The target is a bacterial DUF427 domain-containing protein.

Target sequence: MATARWNGEIIAESDDTRIVEGNHYFPIESVSPDYLRPSETTTVCSWKGTASYYTLHVGGEDNPDAAWYYADPKPEAAQIKGYVAFWKGVEVTG

Starting antibody Fv, numbered sequentially along each chain: VH: QVQLVQSGAEVKKPGASVKVSCKAFGYKFSLMGMHWVRQAPGQGLEWVGWIGRSGNYTNYAQKFQGRVTMTRDTSISTAYMELSRLRSDDTAVYYCARLVALISYKGIWGQGTMVTVSS VL: DIQMTQSPSSVSASVGDRVTIACRASESISGFLNWYQQRPGKAPQLLIYAASNLQSGVPSRFSGSGSGTDFTLTINSLQPEDFATYYCQQTYDAPYTFGGGTKLEIK

A model of the two together, with the target as the first chain:
């Protein structure tokens, strides 16, 4: 069971995460939509493709770009298509 | 299928309290929080508040602050809203709802619980 | 609090007509706006989420548009089952306020 926590709340929790480069990637259906805000930020990974981001909004506070995902990953990262990973002070355990 | 089933209608006197239950079926209850919305007879929808998935965070509309308490019991997949010091203008249908903001989720409302406050 | 202003408050229309309902937010809500249909005596039902995305099972004659502060719900070729009250709701920041509603009546 992997869990992502931020600002006193569980953002995501799943038995079915994928671990890539030490990051837990959570199935989108395990991420609470209550805490997601859109972001225009994208970044490019040479072998995973273009990452898109969400801002987390919890308890009236924002954590900009604290979640990322690959909507259309390159073939080598197909296993994490649409899965969500967290950083920027989000506590991921499991 | 996703479903929210609420407790039955209540008739209360002014000054009393009411506790409405909302039992969830067909999805992982611990995944999401629960919203509560009311509708007085012939009136529009009014957001009452929200309880987060863990039960540690609540957010109430200002007019209900101090009178409403939202709780949840994950072991029986049930959310609760308790409203105290009832007055006649609290007469309304109270709904629980799983509201959607960004991601494609099925937005589901309970059937509503009529609470009538009369002297 | 973000205030949601809905217009018109009521509209009379005939089967086959096109109807547009407006919703304006007092400050930017990006695209965090839902539309609901409520038939008499029933719970509201979600039609559109995030301004323009049709909920599963909702007929394609319903569409939503807008961002920022100005949003519209459009119903093309009204059907008898579409005569109901429609509400917008911002889902951007708590309290998650609703518009005052638009009652769509048969002419």
């Amino acid at each position: 069971m992997a869990t992502a926590r931020w600002n006193g709340e569980i953002i995501a929790e799943s038995d079915d995460t994928r671990i890539v480069e030490g990051n837990h990637y959570f199935p989108i259906e395990s991420v609470s939509p209550d805490y997601l805000r859109p972001s225009e930020t994208t970044t490019v990974c040479s072998w995973k493709g273009t990452a898109s981001y969400y801002t987390l909004h919890v308890g009236g506070e924002d954590n900009p770009d604290a979640a990322w995902y690959y909507a259309d990953p390159k073939p080598e990262a197909a296993q994490i298509k649409g899965y969500v990973a967290f950083w920027k002070g989000v506590e991921v355990t499991g | 299928q996703v479903q929210l089933v609420q407790s039955g209608a209540e008739v209360k006197k002014p000054g009393a309290s009411v506790k409405v239950s909302c039992k969830a079926f067909g999805y992982k209850f611990s995944l999401m929080g629960m919203h509560w919305v009311r509708q007085a007879p012939g009136q529009g929808l009014e957001w009452v508040g929200w309880i987060g998935r863990s039960g540690n965070y609540t957010n109430y509309a200002q007019k209900f602050q101090g009178r409403v308490t939202m709780t949840r019991d994950t072991s029986i997949s049930t959310a609760y809203m308790e409203l105290s010091r009832l007055r006649s203008d609290d007469t309304a249908v109270y709904y629980c709802a799983r509201l959607v903001a960004l991601i494609s989720y099925k937005g589901i409302w309970g059937q509503g619980t009529m609470v009538t406050v009369s002297s | 609090d973000i205030q949601m202003t809905q217009s018109p408050s009521s509209v009379s229309a005939s089967v086959g007509d096109r109807v547009t309902i407006a919703c304006r937010a007092s400050e930017s809500i990006s695209g965090f706006l839902n539309w609901y249909q409520q038939r008499p005596g029933k719970a509201p039902q979600l039609l559109i989420y995030a301004a323009s995305n049709l909920q599963s099972g909702v007929p394609s004659r319903f569409s939503g548009s807008g961002s920022g502060t100005d949003f519209t719900l459009t119903i093309n070729s009204l059907q008898p089952e579409d005569f109901a009250t429609y509400y917008c709701q911002q889902t951007y920041d708590a309290p998650y306020t609703f518009g005052g509603g638009t009652k769509l009546e048969i002419k």

All structures here are computed, so every effect on binding is a prediction rather than a measurement.

## Candidate 1: Y57G

The first swap removes the ring of heavy-chain Y57 in CDR-H2, which lies against target N7, G8, E9 and G59 and hydrogen-bonds to the N7 backbone. The complex bearing Y57G is predicted to be about as tight as the starting one, and tyrosine stays. Glycine makes a backbone hydrogen bond to target E9, which may offset the lost packing.

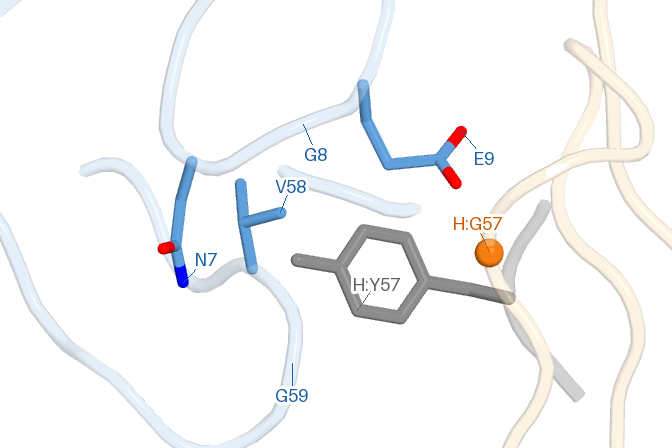
Heavy-chain Y57G beside target N7, G8, E9 and G59, with the old side chain gray, the new residue orange and target residues blue. Each close-up shows one of several predicted models, with close polar atoms joined by dashes; only those that persist from model to model count as bonds in the text.

## Candidate 2: W50F

Heavy-chain W50 in CDR-H2 rests against target D34 and Y35. On a first reading of the prediction, W50F helps binding, and it is carried forward. Phenylalanine keeps both contacts while its neighbours adjust: heavy-chain R53 trades packing on target Y35 for a backbone hydrogen bond to E9, and heavy-chain S54 reaches target I10. The smaller ring may let the loop settle more comfortably.

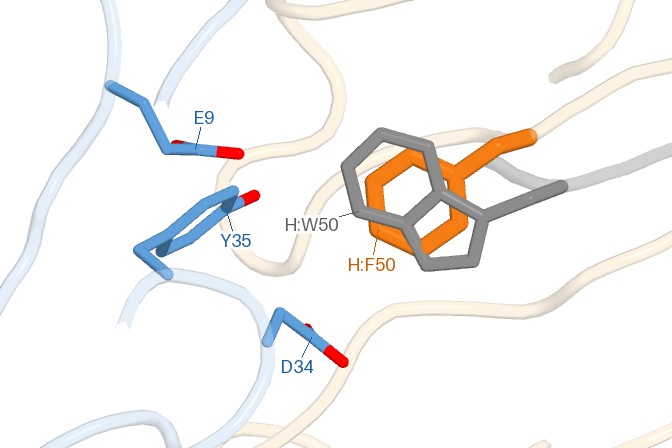
Heavy-chain W50F with target E9, D34 and Y35.

## Candidate 3: L31I+Y57L

Heavy-chain L31 in CDR-H1 touches target S30 and P33 and bonds through its backbone to S32, while heavy-chain Y57 now contacts target E9, V58 and G59. When introduced together, L31I+Y57L greatly improve predicted binding, and both join the best design so far. I31 keeps only the backbone bond, and L57 packs against target E9 and Y35. Leucine may suit the aromatic surface of Y35, although neither swap is tested alone.

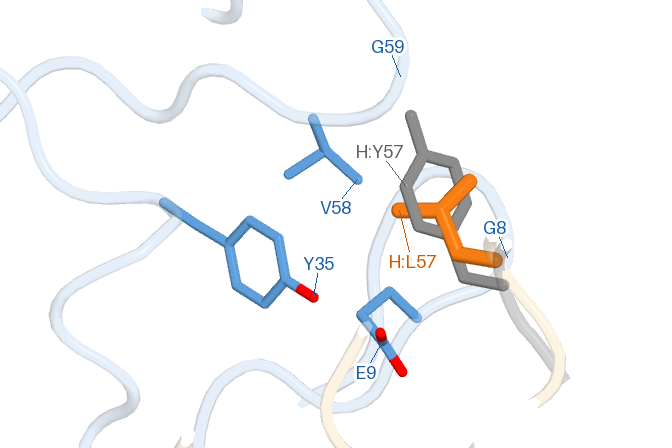
Heavy-chain Y57L with target E9, Y35, V58 and G59.

## Candidate 4: F50L

Leucine replaces heavy-chain F50, whose ring meets target D34 and Y35. The change seems to hurt modelled binding severely, so F50 remains. Leucine holds no lasting contact with the target. Taken with W50F, this suggests that the site needs the reach of an aromatic ring but prefers a compact one.

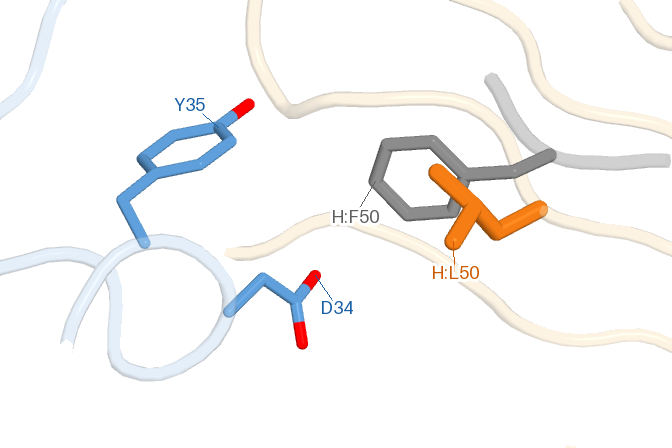
Heavy-chain F50L with target D34 and Y35.

## Candidate 5: V100Y

Heavy-chain V100 in CDR-H3 has no consistent target contact. In a word, the prediction for V100Y is neutral, and valine stays. The tyrosine only grazes target P33, probably burying too little surface to matter.

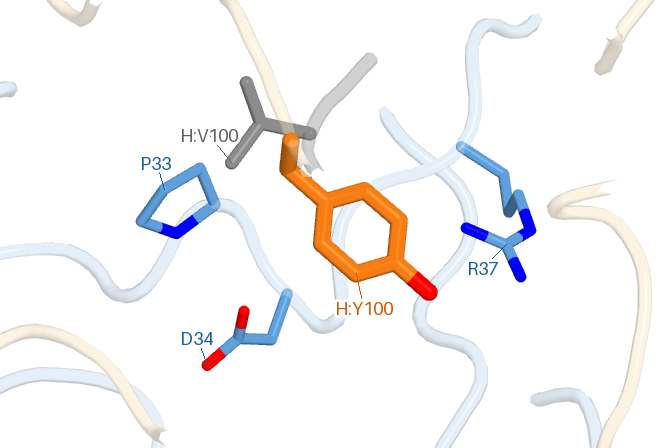
Heavy-chain V100Y with target P33, D34 and R37.

## Candidate 6: R53I

Heavy-chain R53 in CDR-H2 packs against target I10 and S32, bonds to the I11 backbone, and uses its own backbone to bond to E9. The complex bearing R53I is predicted to be far looser than with the best design so far. No reliable binding arrangement emerges, so new contacts cannot be assigned. A short, branched hydrocarbon presumably cannot replace arginine's reach and hydrogen-bond donors.

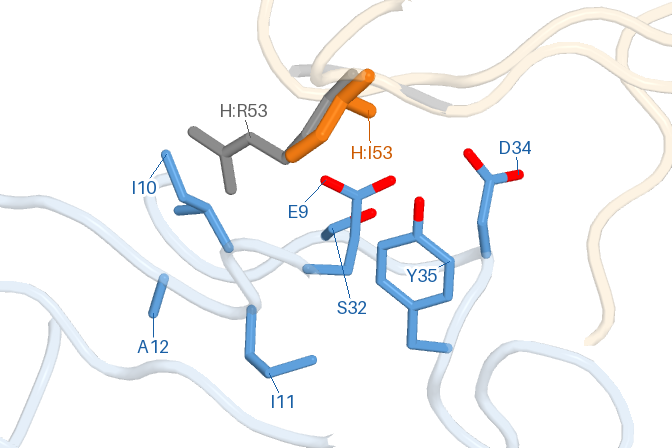
Heavy-chain R53I with target E9, I10, I11 and S32.

## Candidate 7: L57R

Heavy-chain L57 sits against target E9 and Y35. At first look, L57R hurts predicted binding badly, and it is set aside. Arginine bonds to the backbone of target N7 but gives up both packing contacts, suggesting that nonpolar fit matters more here than a positive charge near E9.

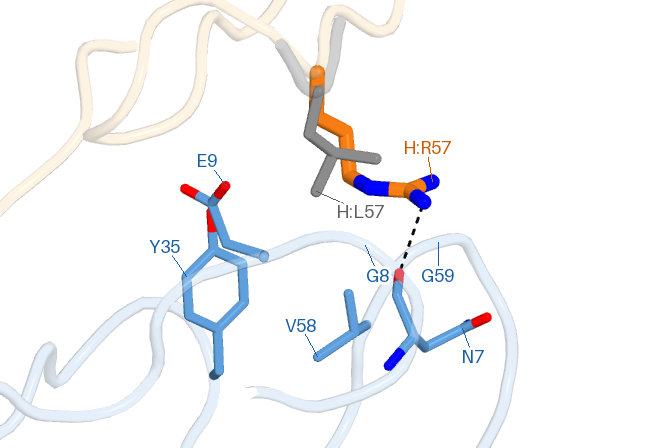
Heavy-chain L57R with target N7, E9 and Y35.

## Candidate 8: M32K

Heavy-chain M32 in CDR-H1 leans on target P33. When introduced into this binder, M32K strongly impairs predicted binding. Lysine still touches P33, so the contacts do not explain the loss. One possibility is the cost of drawing a charge out of water beside the nonpolar proline ring.

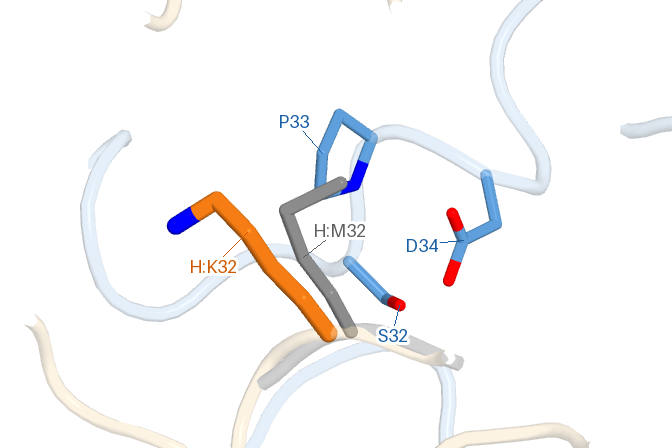
Heavy-chain M32K with target S32, P33 and D34.

## Candidate 9: G33N

This swap adds a side chain to heavy-chain G33 in CDR-H1, whose backbone hydrogen-bonds to target D34. The change seems to do considerable harm to computed binding. Asparagine and heavy-chain H35 both bond to D34, but the original backbone bond disappears, as does the packing of heavy-chain F50 against that aspartate. The added bulk probably disturbs a close fit.

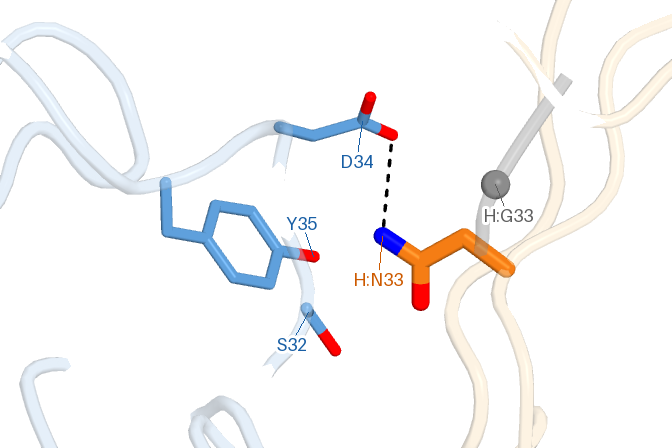
Heavy-chain G33N with target S32, D34 and Y35.

## Candidate 10: S54H+L99Y

Heavy-chain S54 in CDR-H2 bonds to target E9 through both backbone and side chain, whereas heavy-chain L99 in CDR-H3 has no persistent target contact. In short, the prediction for S54H+L99Y is far worse. The antibody cannot be placed with confidence. Losing the serine hydroxyl or crowding CDR-H3 could each be responsible.

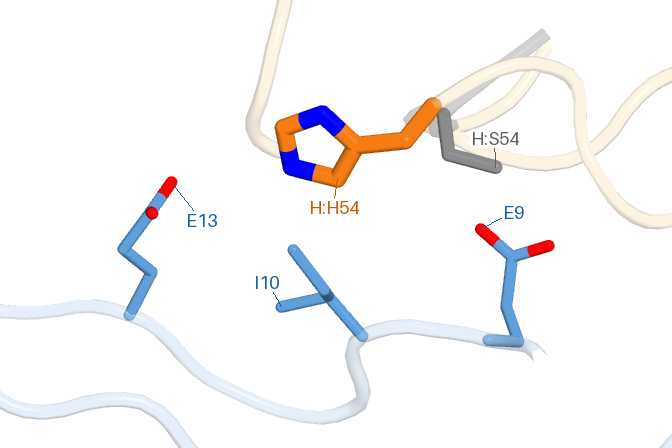
Heavy-chain S54H with target E9, I10 and E13.

## Candidate 11: S54K

Here heavy-chain S54, the hydrogen-bond partner of target E9, changes alone. The complex bearing S54K is expected to be much looser, and serine stays. Lysine touches target I10 and forms a salt bridge with E13, but heavy-chain positions 53 and 54 both lose their bonds to E9. The new charge pair apparently cannot repay the loss of that network.

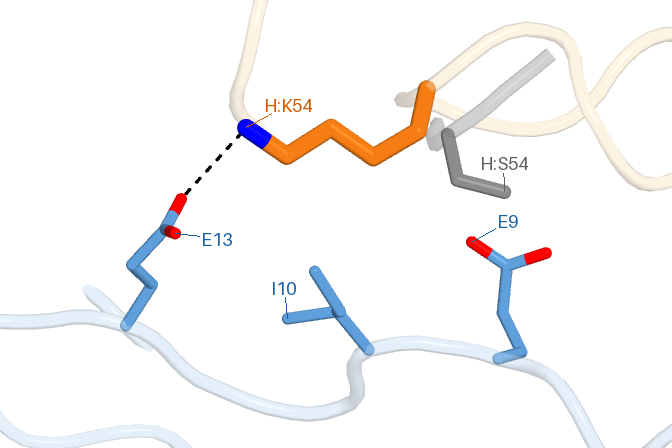
Heavy-chain S54K with target E9, I10 and E13.

## Candidate 12: R53Y+L57R

These swaps replace heavy-chain R53, which engages target E9, I10, I11 and S32, and heavy-chain L57, which touches target E9 and Y35. On a brief assessment, the pair sharply weakens predicted binding. The modelled placement is too uncertain to interpret. Because L57R is already damaging alone, the effect of R53Y remains unresolved.

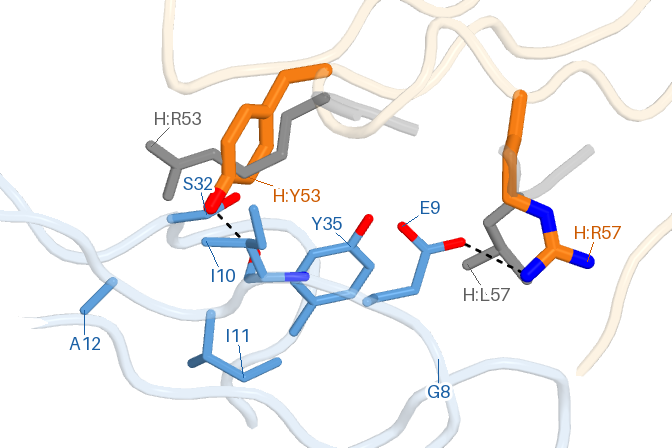
Heavy-chain R53Y+L57R with target E9, I10, I11, S32 and Y35.

## Candidate 13: G33A+F32Y

Heavy-chain G33 bonds through its backbone to target D34, and light-chain F32 in CDR-L1 covers target R37 and P38. Introduced together, G33A+F32Y impair predicted binding, and neither is kept. Both new residues preserve those contacts, but alanine now presses on D34 while heavy-chain F50 loses it. The resemblance to G33N points toward crowding, though the light-chain swap may contribute.

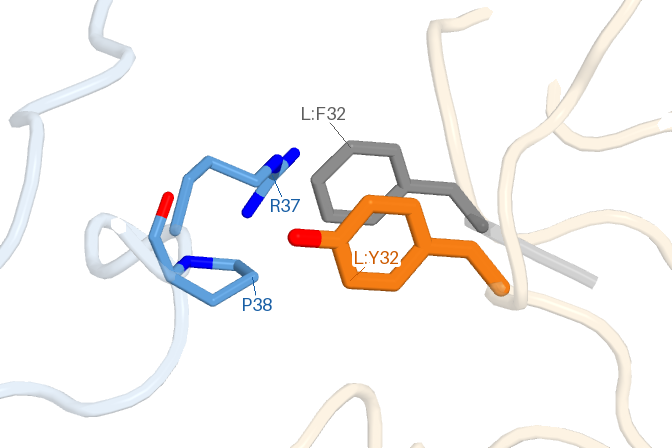
Light-chain F32Y with target R37 and P38.

## Candidate 14: I31L+M32Y

Heavy-chain I31 makes a backbone bond to target S32, and heavy-chain M32 touches target P33. The I31L+M32Y change seems to do nothing appreciable to predicted binding and is not adopted. Leucine keeps the bond and packs along target S30, V31 and S32, while tyrosine rests on P33. Both positions appear to tolerate another large, uncharged residue, unless opposing effects cancel.

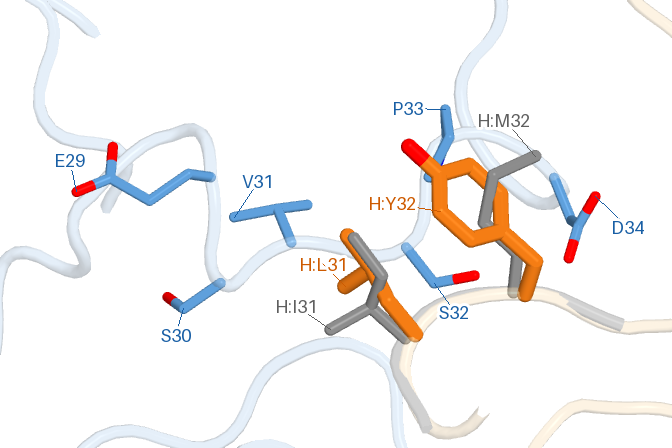
Heavy-chain I31L+M32Y with target S30, V31, S32 and P33.

## Candidate 15: Y105R

Heavy-chain Y105 in CDR-H3 also lies against target P33. Summed up in a word, the predicted effect of Y105R is neutral, so tyrosine remains. Arginine keeps that contact and adds a hydrogen bond to the backbone of target E29. Such a bond may gain little over those both partners make with water.

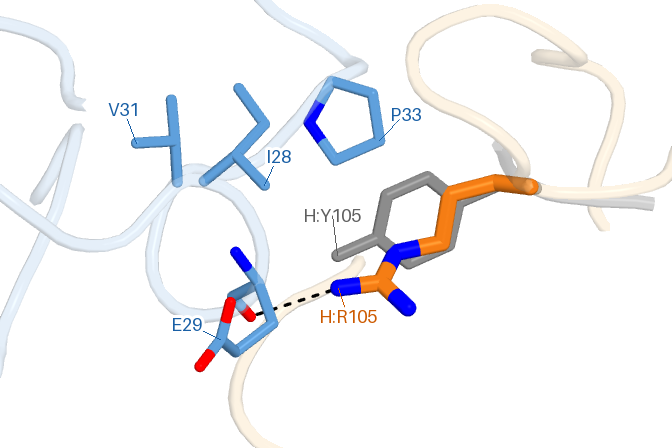
Heavy-chain Y105R with target I28, E29 and P33.

## Candidate 16: I31V+G52A

Heavy-chain I31 holds its backbone bond to target S32, while heavy-chain G52 in CDR-H2 only brushes target E9 and Y35. The complex bearing I31V+G52A is predicted to be far looser than with the best design so far. The swapped residues keep their contacts, but heavy-chain R53 and S54 lose their backbone bonds to E9, and heavy-chain L57 leaves Y35. Alanine's methyl group may distort CDR-H2, although a role for valine cannot be excluded.

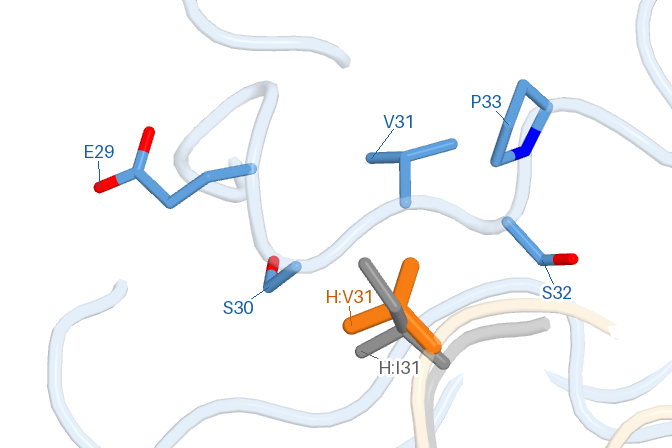
Heavy-chain I31V with target S30, V31, S32 and P33.

## Candidate 17: L102W

Heavy-chain L102 in CDR-H3 contacts target L36 and Y54. When introduced into this binder, L102W improves predicted binding and is retained. Tryptophan keeps both contacts and extends over target R37 and P38. Its broad ring probably covers this patch more completely than leucine can.

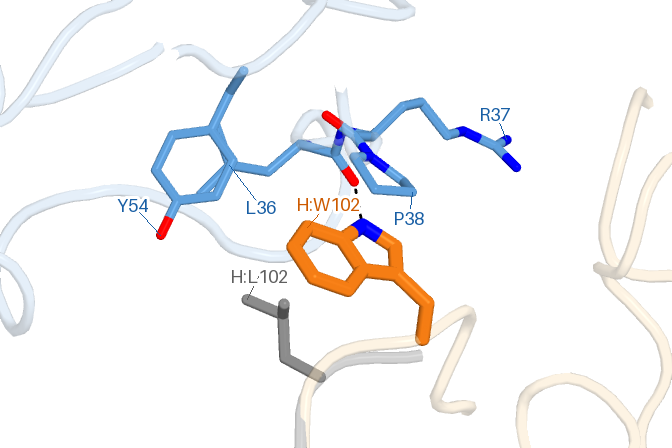
Heavy-chain L102W with target L36, R37, P38 and Y54, the previous binder superimposed on the new pose.

## The resulting design

Candidate 17 is the best overall. It carries heavy-chain L31I+W50F+Y57L+L102W, has a confidently modelled interface, and is predicted to bind far better than the starting antibody.

Final sequence: VH: QVQLVQSGAEVKKPGASVKVSCKAFGYKFSIMGMHWVRQAPGQGLEWVGFIGRSGNLTNYAQKFQGRVTMTRDTSISTAYMELSRLRSDDTAVYYCARLVAWISYKGIWGQGTMVTVSS VL: DIQMTQSPSSVSASVGDRVTIACRASESISGFLNWYQQRPGKAPQLLIYAASNLQSGVPSRFSGSGSGTDFTLTINSLQPEDFATYYCQQTYDAPYTFGGGTKLEIK

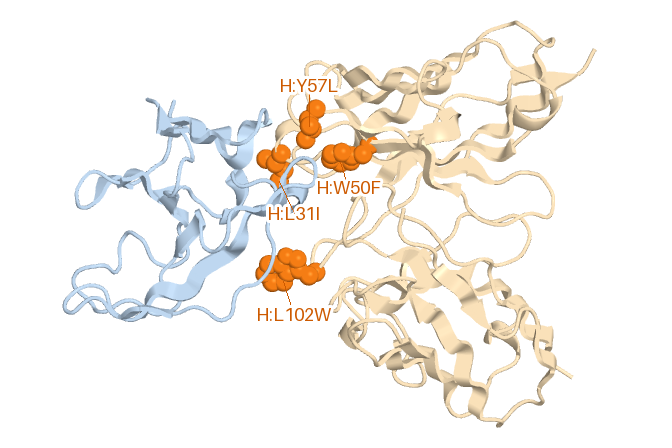
The whole final complex, with the target pale blue, the binder pale orange and side chains that differ from the start as orange spheres.

## What the target wants from a binder

The predictions favor hydrogen bonds to the target strand from E9 to I11, supplied by a long arginine at heavy-chain 53 and a small serine at 54. Around target D34 and Y35, they favor a compact aromatic ring at heavy-chain 50 and probably leucine at 57. Glycine is the safest choice at heavy-chain 33 and 52, although the evidence for 52 comes from a paired swap.

Target P33 appears to prefer an uncharged partner at heavy-chain 32, while heavy-chain 31 supplies a backbone bond to target S32. The patch formed by target L36, R37, P38 and Y54 suits a large aromatic residue at heavy-chain 102. Light-chain F32 packs alongside it, and the backbones of light-chain T91 and Y92 bond to target R37.

The predictions argue against lysine at heavy-chain 32 or 54, arginine at 57, leucine at 50, isoleucine at 53 and added bulk at the two glycines, whereas heavy-chain 100 and 105 tolerate the swaps tried. Overall, they favor better-fitting nonpolar contacts that leave the backbone hydrogen bonds to target E9, S32 and D34 intact.